Mutations in a minibinder against arsenate reductase

Target, arsenate reductase: MASILFLCTGNSCRSQMAEGWAKFLWQGQHDVYSAGLKAHGLNPYAVRVMKEAGVDISQQKSQVIDDVPWQSMDYVTTVCGHADEHCPSLPVKAKKIHHPFDDPPRLAQDLTDEEEILFVYRRVRDEIRDFLDGWEGMKQ

Starting binder: QRRINLRDMSPAEFDEFGIRLYRRFKRRARRNPEAALERFERIARRLNPDNPRYYARILRMFRRYFRRFADSSSSSEEEEEQ

Predicted complex (target, then binder):
Amino acid sequence: MASILFLCTGNSCRSQMAEGWAKFLWQGQHDVYSAGLKAHGLNPYAVRVMKEAGVDISQQKSQVIDDVPWQSMDYVTTVCGHADEHCPSLPVKAKKIHHPFDDPPRLAQDLTDEEEILFVYRRVRDEIRDFLDGWEGMKQ
Amino acid sequence: QRRINLRDMSPAEFDEFGIRLYRRFKRRARRNPEAALERFERIARRLNPDNPRYYARILRMFRRYFRRFADSSSSSEEEEEQ
Repeated sequence: MASILFLCTGNSCRSQMAEGWAKFLWQGQHDVYSAGLKAHGLNPYAVRVMKEAGVDISQQKSQVIDDVPWQSMDYVTTVCGHADEHCPSLPVKAKKIHHPFDDPPRLAQDLTDEEEILFVYRRVRDEIRDFLDGWEGMKQ
Repeated sequence: QRRINLRDMSPAEFDEFGIRLYRRFKRRARRNPEAALERFERIARRLNPDNPRYYARILRMFRRYFRRFADSSSSSEEEEEQ
């Protein structure tokens, strides 16, 4: 049993998908949180592509790091460079992991066709799952 | 004939390739959606057979569009299933 925090800038997309995948893949064996430097609201495309994969994140909260017990985490995973640069100093026990993913809203910013938008969200969704499924520290 | 190996593409190259291929076949689907889907599925099966998840993502994108486009180009309720 460990406490894990996924941190990104807005806690709207990547860290939300990471929280959803971690809870699903690890079958509730760990306490999983996500947060951002800011709270930009839960991204509806993220909710939609996660539901397509059988994971309902619609009730997850978009929240700032101070809204979660970040000082007591065993692992803090930053999923973008900006969050990694601005992550607060962690207690000695915490292991910081940096694993950046592409930003689906930025990838989609010039796309108007819904299937094209979902295509880039699905790619990042699946890369996040692959990272967490291969996370050896949590599968023990 | 050259085979596309998606494992050698960066994520950005993969997105661009998938979207460009989708846009190319979108126009063909207006004339004959079933033939366009069959052709696309053949191409998609040849794209990165070593990574079925990426292959399935490309195929899903186009199957959803082809069915929706066929419904959209038909103005009759009787043709929604065709």

Every structure here is computed, and every statement about binding is inferred from those models rather than measured.

1. Ala12, in the binder's first helix, has no stable contact with the target. What does p.Ala12Arg do? Prediction: binding is unchanged relative to the starting design. Arg12 finds no lasting partner either, which probably explains why the added length and charge matter so little. The starting design remains the reference, the best design so far.

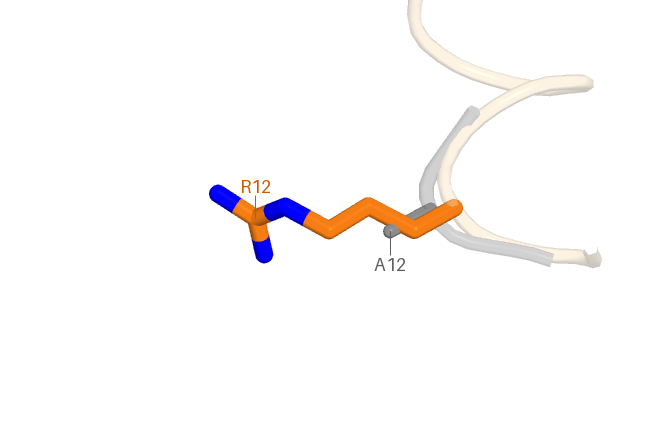
Close-up of p.Ala12Arg, with the old side chain gray and the new one orange; target residues, blue in these views, are too distant to be drawn here. These views use one predicted model apiece and draw its polar contacts as dashes; the text counts only contacts that most of the models share.

2. Tyr54, in the binder's third helix, grazes the target's Glu127. What follows when p.Tyr54Phe removes its hydroxyl? Prediction: the mutation is advantageous. Phe54 has no steady contact in this model, so the explanation may be indirect. Binder Arg53 and Arg64 no longer lie close to target Arg129 and Arg48, respectively, perhaps easing charge repulsion, and binder Arg60 takes over from Arg57 in packing against target Arg122. This candidate becomes the reference.

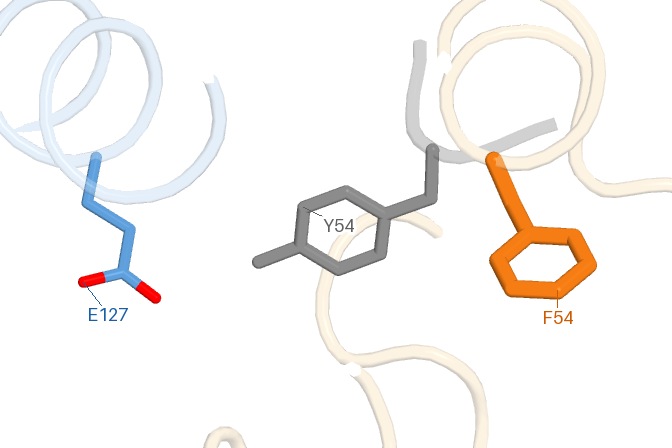
Close-up of p.Tyr54Phe with target Glu127.

3. Asp15, in the binder's first helix, rests against the target's Val120 and Arg123 and forms a salt bridge with that arginine. How does p.Asp15Ile fare? Prediction: binding is sharply reduced. The candidate cannot be placed reliably on the target. Isoleucine might suit Val120, but it cannot pair with a positive charge, so the missing salt bridge is the likely cause. Asp15 stays.

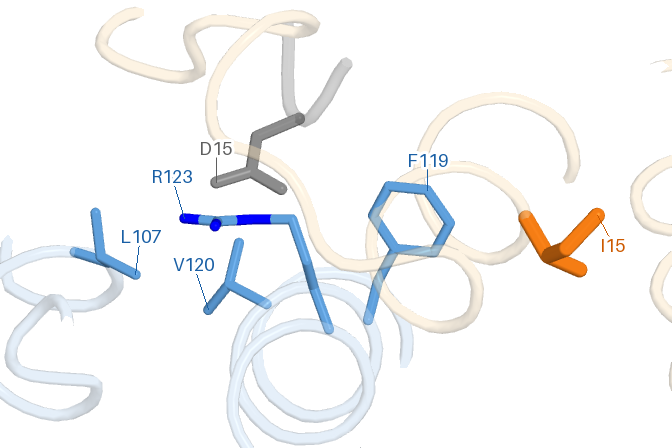
p.Asp15Ile laid onto the earlier design's pose, with target Leu107, Phe119, Val120 and Arg123.

4. The ring of binder Phe14, also in the first helix, lies against target Phe119 and Arg123. What is the effect of p.Phe14Gln? Prediction: binding is improved, although Gln14 makes no lasting contact. Binder Ile19 now reaches Phe119, while binder Arg57 gives up its salt bridge with target Asp126, hydrogen-bonds to the backbone of Phe119 and leans on Arg122. Removing the ring may let other side chains settle more closely around Phe119. The mutation joins p.Tyr54Phe in the reference.

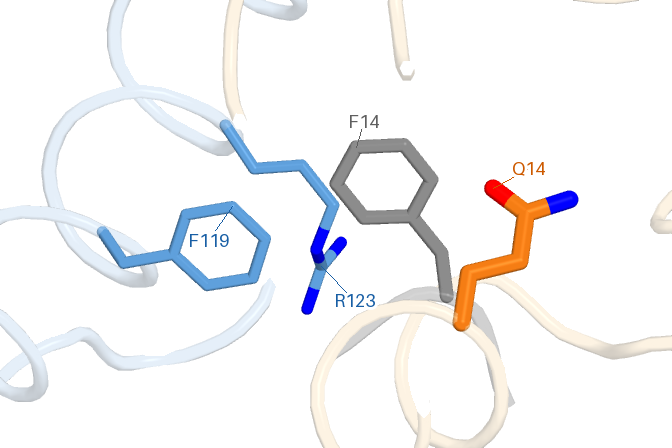
Close-up of p.Phe14Gln with target Phe119 and Arg123.

5. Binder Asp15 still touches target Val120 and pairs with Arg123. What happens with p.Asp15Asn, which keeps the shape and removes the charge? Prediction: the mutation is very damaging, and the model gives no dependable binding arrangement. Since a near match in shape fares as poorly as isoleucine, the negative charge appears to be what matters. The reference keeps Asp15.

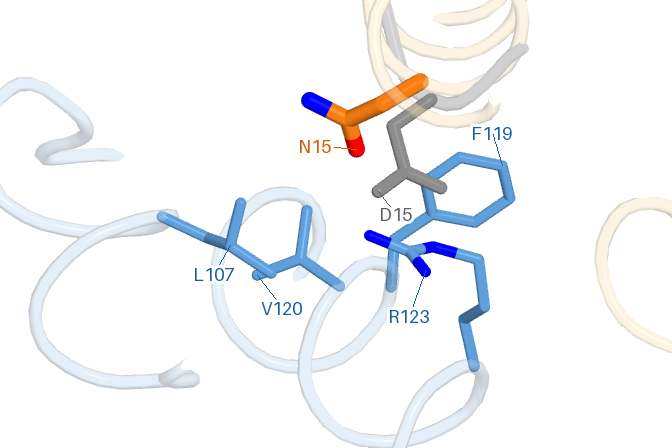
p.Asp15Asn laid onto the earlier design's pose, with target Leu107, Phe119, Val120 and Arg123.

6. In the current reference, binder Ala12 just brushes target Arg123. What comes of adding a hydroxyl through p.Ala12Ser? Prediction: the mutation is tolerated. Ser12 only skims target Leu107 and Arg123, as would be expected at the rim of an interface. The salt bridge from binder Arg68 to target Glu115 disappears without evident cost. The mutation is not kept.

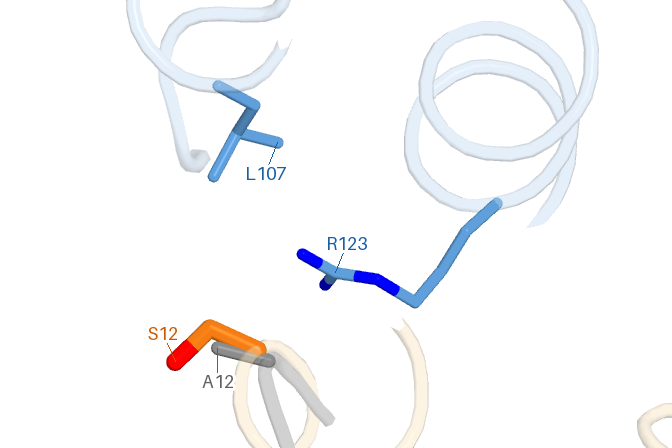
Close-up of p.Ala12Ser with target Leu107 and Arg123.

7. Binder Arg57, in the third helix, lies across target Phe119, Arg122 and Arg123. It hydrogen-bonds to the Phe119 backbone, but also brings its charge near the like charge of Arg123. Where does p.Arg57Val lead? Prediction: binding is reduced. Val57 touches only Phe119, and binder Arg60 loses its contacts with target Glu52 and Arg122. A short hydrocarbon side chain may be a poor match for these charged surroundings. Arg57 stays.

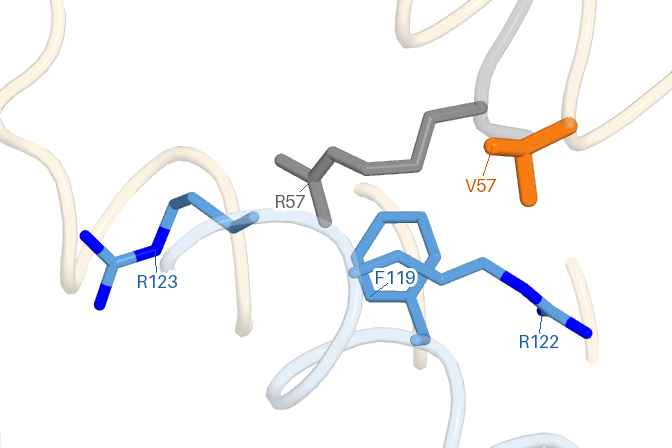
Close-up of p.Arg57Val with target Phe119, Arg122 and Arg123.

8. One turn along the helix, binder Arg60 forms a salt bridge with target Glu52 and presses against the similarly charged Arg122. How does p.Arg60Trp compare? Prediction: the mutation is helpful. Trp60 lies against both residues and hydrogen-bonds to Glu52. An indole ring can donate a hydrogen bond and offer a broad face to arginine without repelling it, which plausibly suits this mixed patch. Binder Arg63 also gains a salt bridge with target Glu115, though it comes near Arg122, while binder Arg64 and Arg68 lose touch with Glu115. This candidate is the new reference.

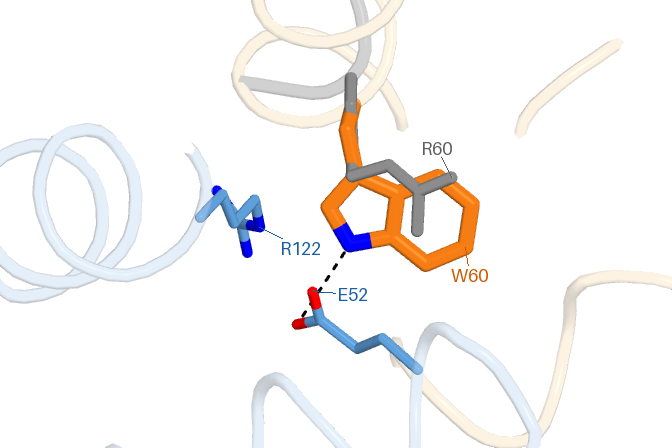
Close-up of p.Arg60Trp with target Glu52 and Arg122.

9. With Trp60 in place, binder Arg57 still spans target Phe119, Arg122 and Arg123. What does the shorter, neutral side chain of p.Arg57Asn bring? Prediction: the mutation is harmful. Asn57 touches Phe119 and Arg122 and hydrogen-bonds to target Asp126, but the bond to the Phe119 backbone is gone. So are the salt bridges from binder Lys26 to target Glu116 and from binder Arg63 to target Glu115. The new bond may not make up for these combined losses. The reference stands.

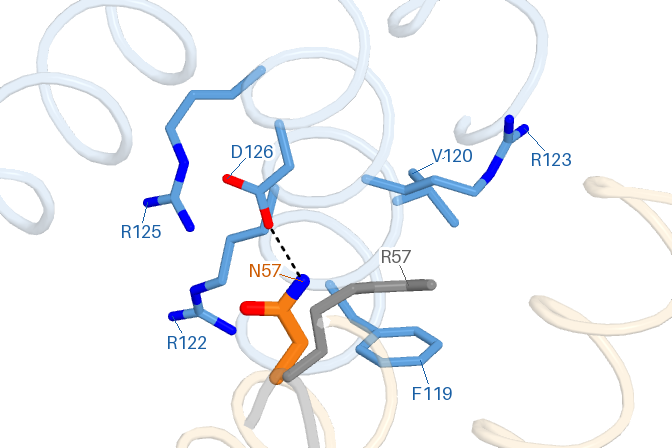
Close-up of p.Arg57Asn with target residues including Phe119, Arg122, Arg123 and Asp126.

10. Binder Ala12 remains in faint contact with target Arg123. How does p.Ala12Arg behave in the present reference? Prediction: binding is unchanged. Arg12 now reaches target Leu107, but this peripheral contact seems to add little. Ala12 is retained.

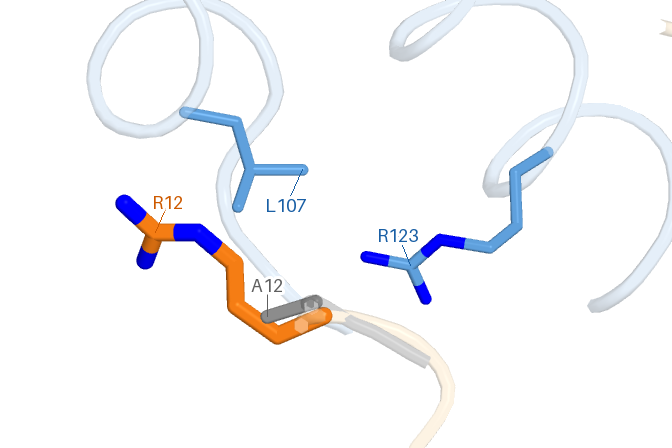
Close-up of p.Ala12Arg with target Leu107 and Arg123.

11. Binder Arg57 meets both the side of target Phe119 and its backbone, as well as Arg122 and Arg123. What results from placing a ring there with p.Arg57Phe? Prediction: the mutation is severely damaging. Phe57 contacts Phe119 alone. Binder Ile58 parts from Phe119, Trp60 loses its hydrogen bond to target Glu52, and Lys26 loses its salt bridge with target Glu116. The rigid, nonpolar ring may disturb how the whole binder sits. Arg57 stays.

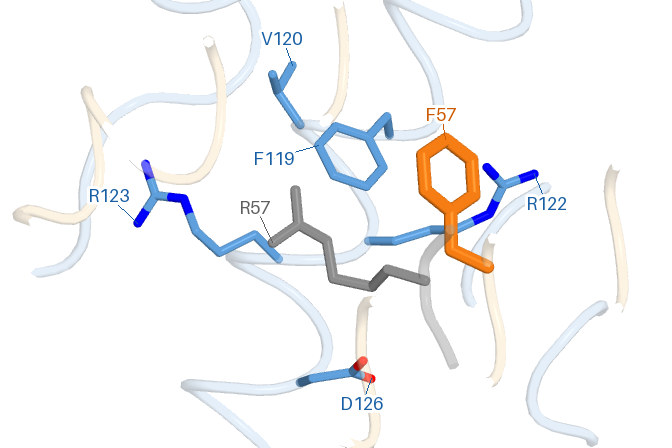
Close-up of p.Arg57Phe with target residues including Phe119, Arg122 and Arg123.

12. Binder Asp15 keeps its contact with target Val120 and its salt bridge with Arg123. What does p.Asp15Asn do now that Trp60 is present? Prediction: binding is again greatly reduced. This time the model shows Asn15 touching target Phe119 and hydrogen-bonding to Arg123, while the Lys26 salt bridge to target Glu116 and the Arg57 bond to the Phe119 backbone are lost. A neutral hydrogen bond appears to be a poor substitute for the charge pair. The mutation is dropped.

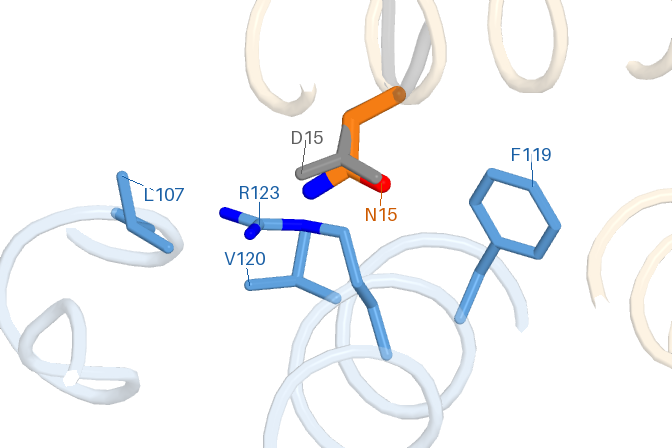
Close-up of p.Asp15Asn with target Leu107, Phe119, Val120 and Arg123.

13. Binder Arg57 bonds to the backbone of target Phe119 and lies against the positive Arg122 and Arg123. What happens when p.Arg57Asp reverses its charge? Prediction: the mutation is tolerated. Asp57 touches Phe119 and sits near the like charge of target Asp126. Binder Trp60 loses its hydrogen bond and Arg63 its salt bridge, while Arg53 and Arg64 gain contact with target Asp126 and Glu115, respectively. The contacts do not explain why aspartate fares better than asparagine, though a negative charge near the target's arginines may compensate. Neither arginine nor its backbone bond seems indispensable, but with no gain the reference keeps Arg57.

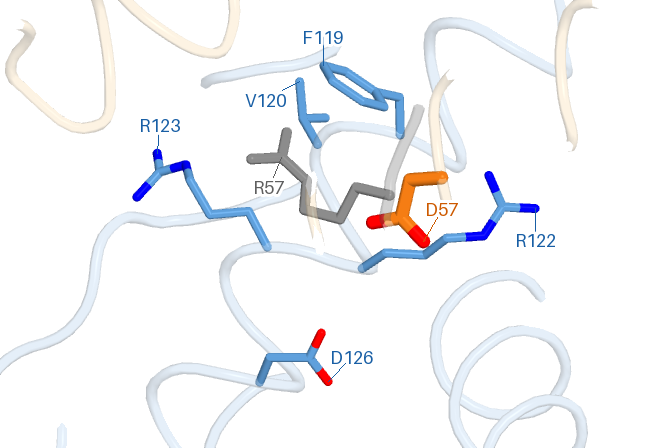
Close-up of p.Arg57Asp with target residues including Phe119, Arg122, Arg123 and Asp126.

14. Binder Ala12 only grazes target Arg123. What does a larger hydrophobic side chain do there, in p.Ala12Leu? Prediction: the mutation is harmless. Leu12 makes glancing contact with target Asp102, Leu107 and Arg123. As with serine and arginine, it probably lies too far toward the edge to matter, and it is not carried forward.

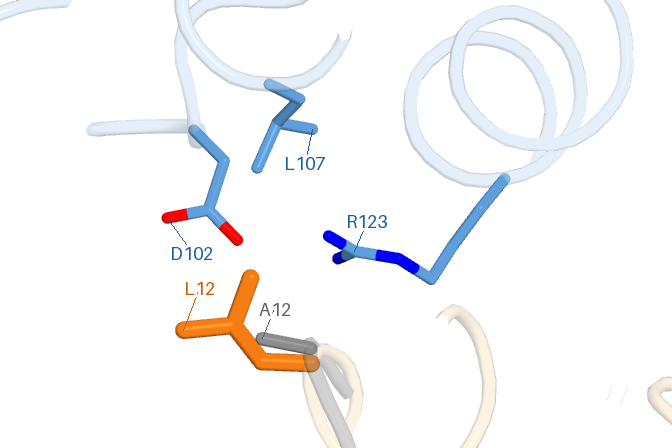
Close-up of p.Ala12Leu with target Asp102, Leu107 and Arg123.

15. Glu77, in the binder's fifth helix, has no lasting contact with the target. What is the result of p.Glu77Trp? Prediction: binding is unchanged. Trp77 also fails to engage steadily, and a large ring presumably offers little without a surface to rest on. The reference stays as it is.

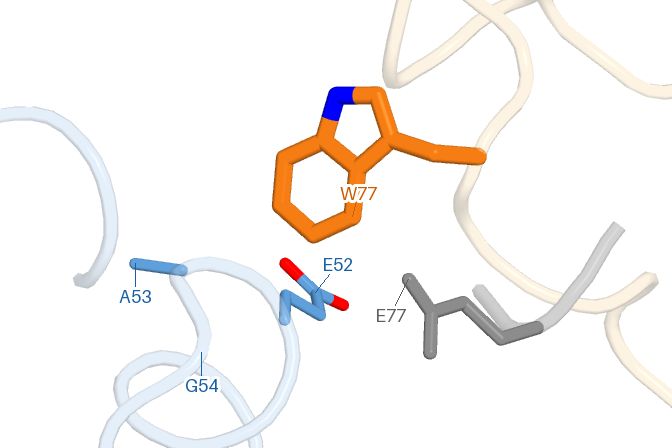
p.Glu77Trp, with the old binder laid onto the new pose and target Glu52, Ala53 and Gly54 drawn.

16. The neighboring binder residue, Glu78, likewise lacks a steady partner on the target. How does p.Glu78Asp fare? Prediction: the mutation is tolerated. Asp78 keeps the charge and forms no stable contact, so shortening the side chain probably leaves the interface alone. Glu78 is retained.

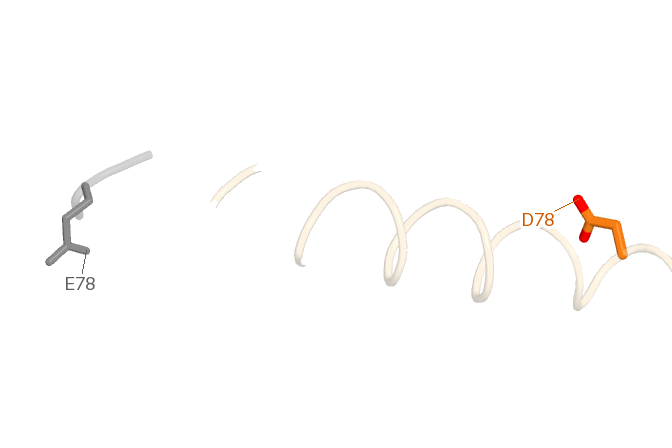
p.Glu78Asp, with the old binder laid onto the new pose and no target residue near enough to draw.

17. Arg23, in the binder's first helix, lies against target Glu116 and forms a salt bridge with it. What follows from p.Arg23Lys, which preserves the positive charge? Prediction: the mutation is highly damaging, leaving the binder's position on the target uncertain. Charge alone seems insufficient. Arginine reaches farther than lysine, and its flat guanidinium group can grip both oxygens of a carboxylate, which may be what Glu116 requires. Arg23 stays.

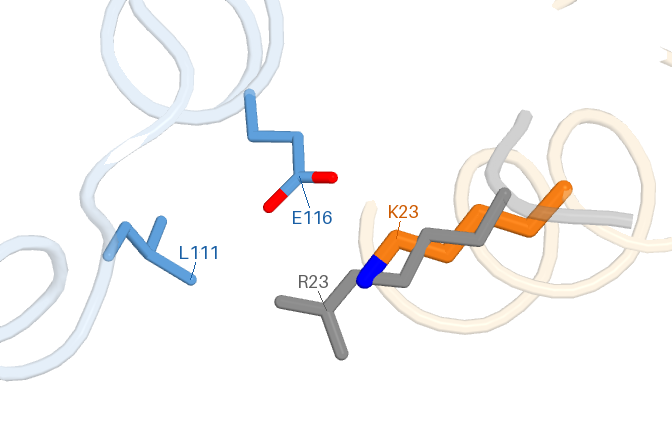
p.Arg23Lys laid onto the earlier design's pose, with target Leu111 and Glu116.

18. Binder Arg23 meets target Glu116 through both close packing and charge. What does the long, uncharged side chain of p.Arg23Met do? Prediction: binding is drastically reduced, and no reliable complex emerges. Methionine cannot form the salt bridge. Together with the lysine result, this suggests that the site needs both the charge and the geometry of arginine. The mutation is not kept.

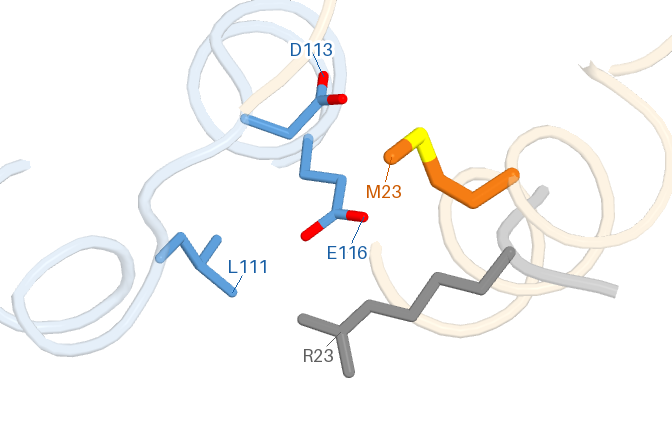
p.Arg23Met laid onto the earlier design's pose, with target Leu111, Asp113 and Glu116.

19. Gln82, in a loop at the binder's C terminus, makes no steady contact with the target. What is the effect of p.Gln82His? Prediction: the mutation is harmless. His82 finds no stable partner either, which probably accounts for the lack of change. The reference keeps Gln82.

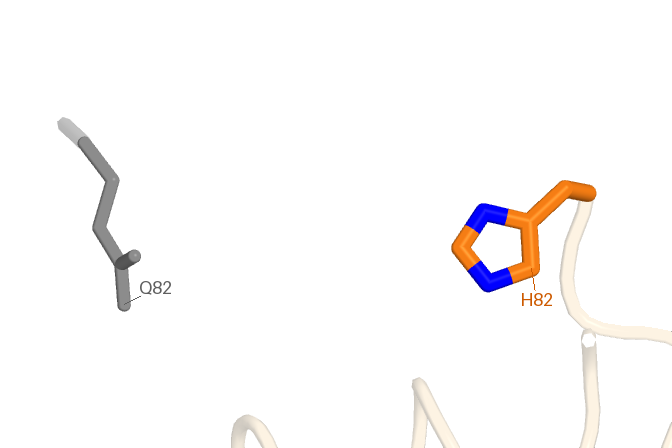
p.Gln82His, with the old binder laid onto the new pose and no target residue near enough to draw.

The best design overall is p.Phe14Gln/p.Tyr54Phe/p.Arg60Trp. Its predicted binding is greatly improved over the starting design, and its interface is modelled with confidence.

Final binder: QRRINLRDMSPAEQDEFGIRLYRRFKRRARRNPEAALERFERIARRLNPDNPRFYARILWMFRRYFRRFADSSSSSEEEEEQ

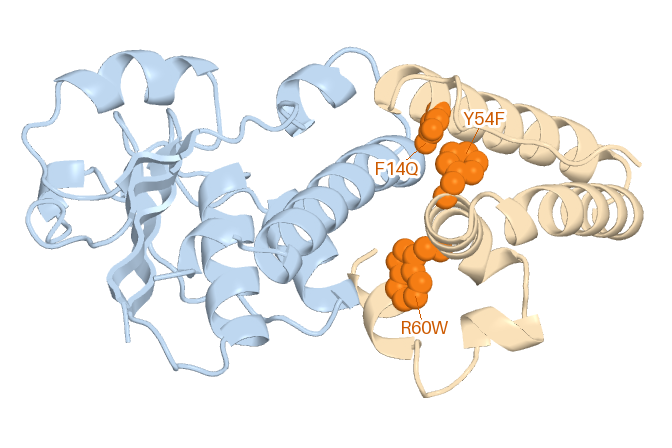
The whole final complex, with the target pale blue, the binder pale orange and the side chains changed by p.Phe14Gln/p.Tyr54Phe/p.Arg60Trp as orange spheres.

What does this target want from a binder? The predictions favor an interface built on the binder's first and third helices. In the first, they favor aspartate at 15 to pair with target Arg123 and arginine at 23 to pair with target Glu116. Between and beside these, binder Ile19 rests on target Leu111 and Glu116, Tyr22 lies against Glu115 and Glu116, and Lys26 forms salt bridges with Asp113 and Glu116, although these positions are not mutated here. Glutamine is preferred to phenylalanine at 14, perhaps because it leaves room around target Phe119.

In the third helix, the final model surrounds target Phe119 with binder Phe54, Arg57, Ile58 and Met61, while binder Arg53 and Arg63 pair with target Asp130 and Glu115. The predictions favor phenylalanine over tyrosine at 54, and tryptophan over arginine at 60, where it can bond to target Glu52 and lie against Arg122 without repulsion. Position 57 accepts arginine or aspartate.

The changes the predictions disfavor are removing the charge at 15, replacing Arg23 even with lysine, and putting valine, asparagine or especially phenylalanine at 57. The mutations tried at 12, 77, 78 and 82, at the rim or without steady contact, make little difference to predicted binding.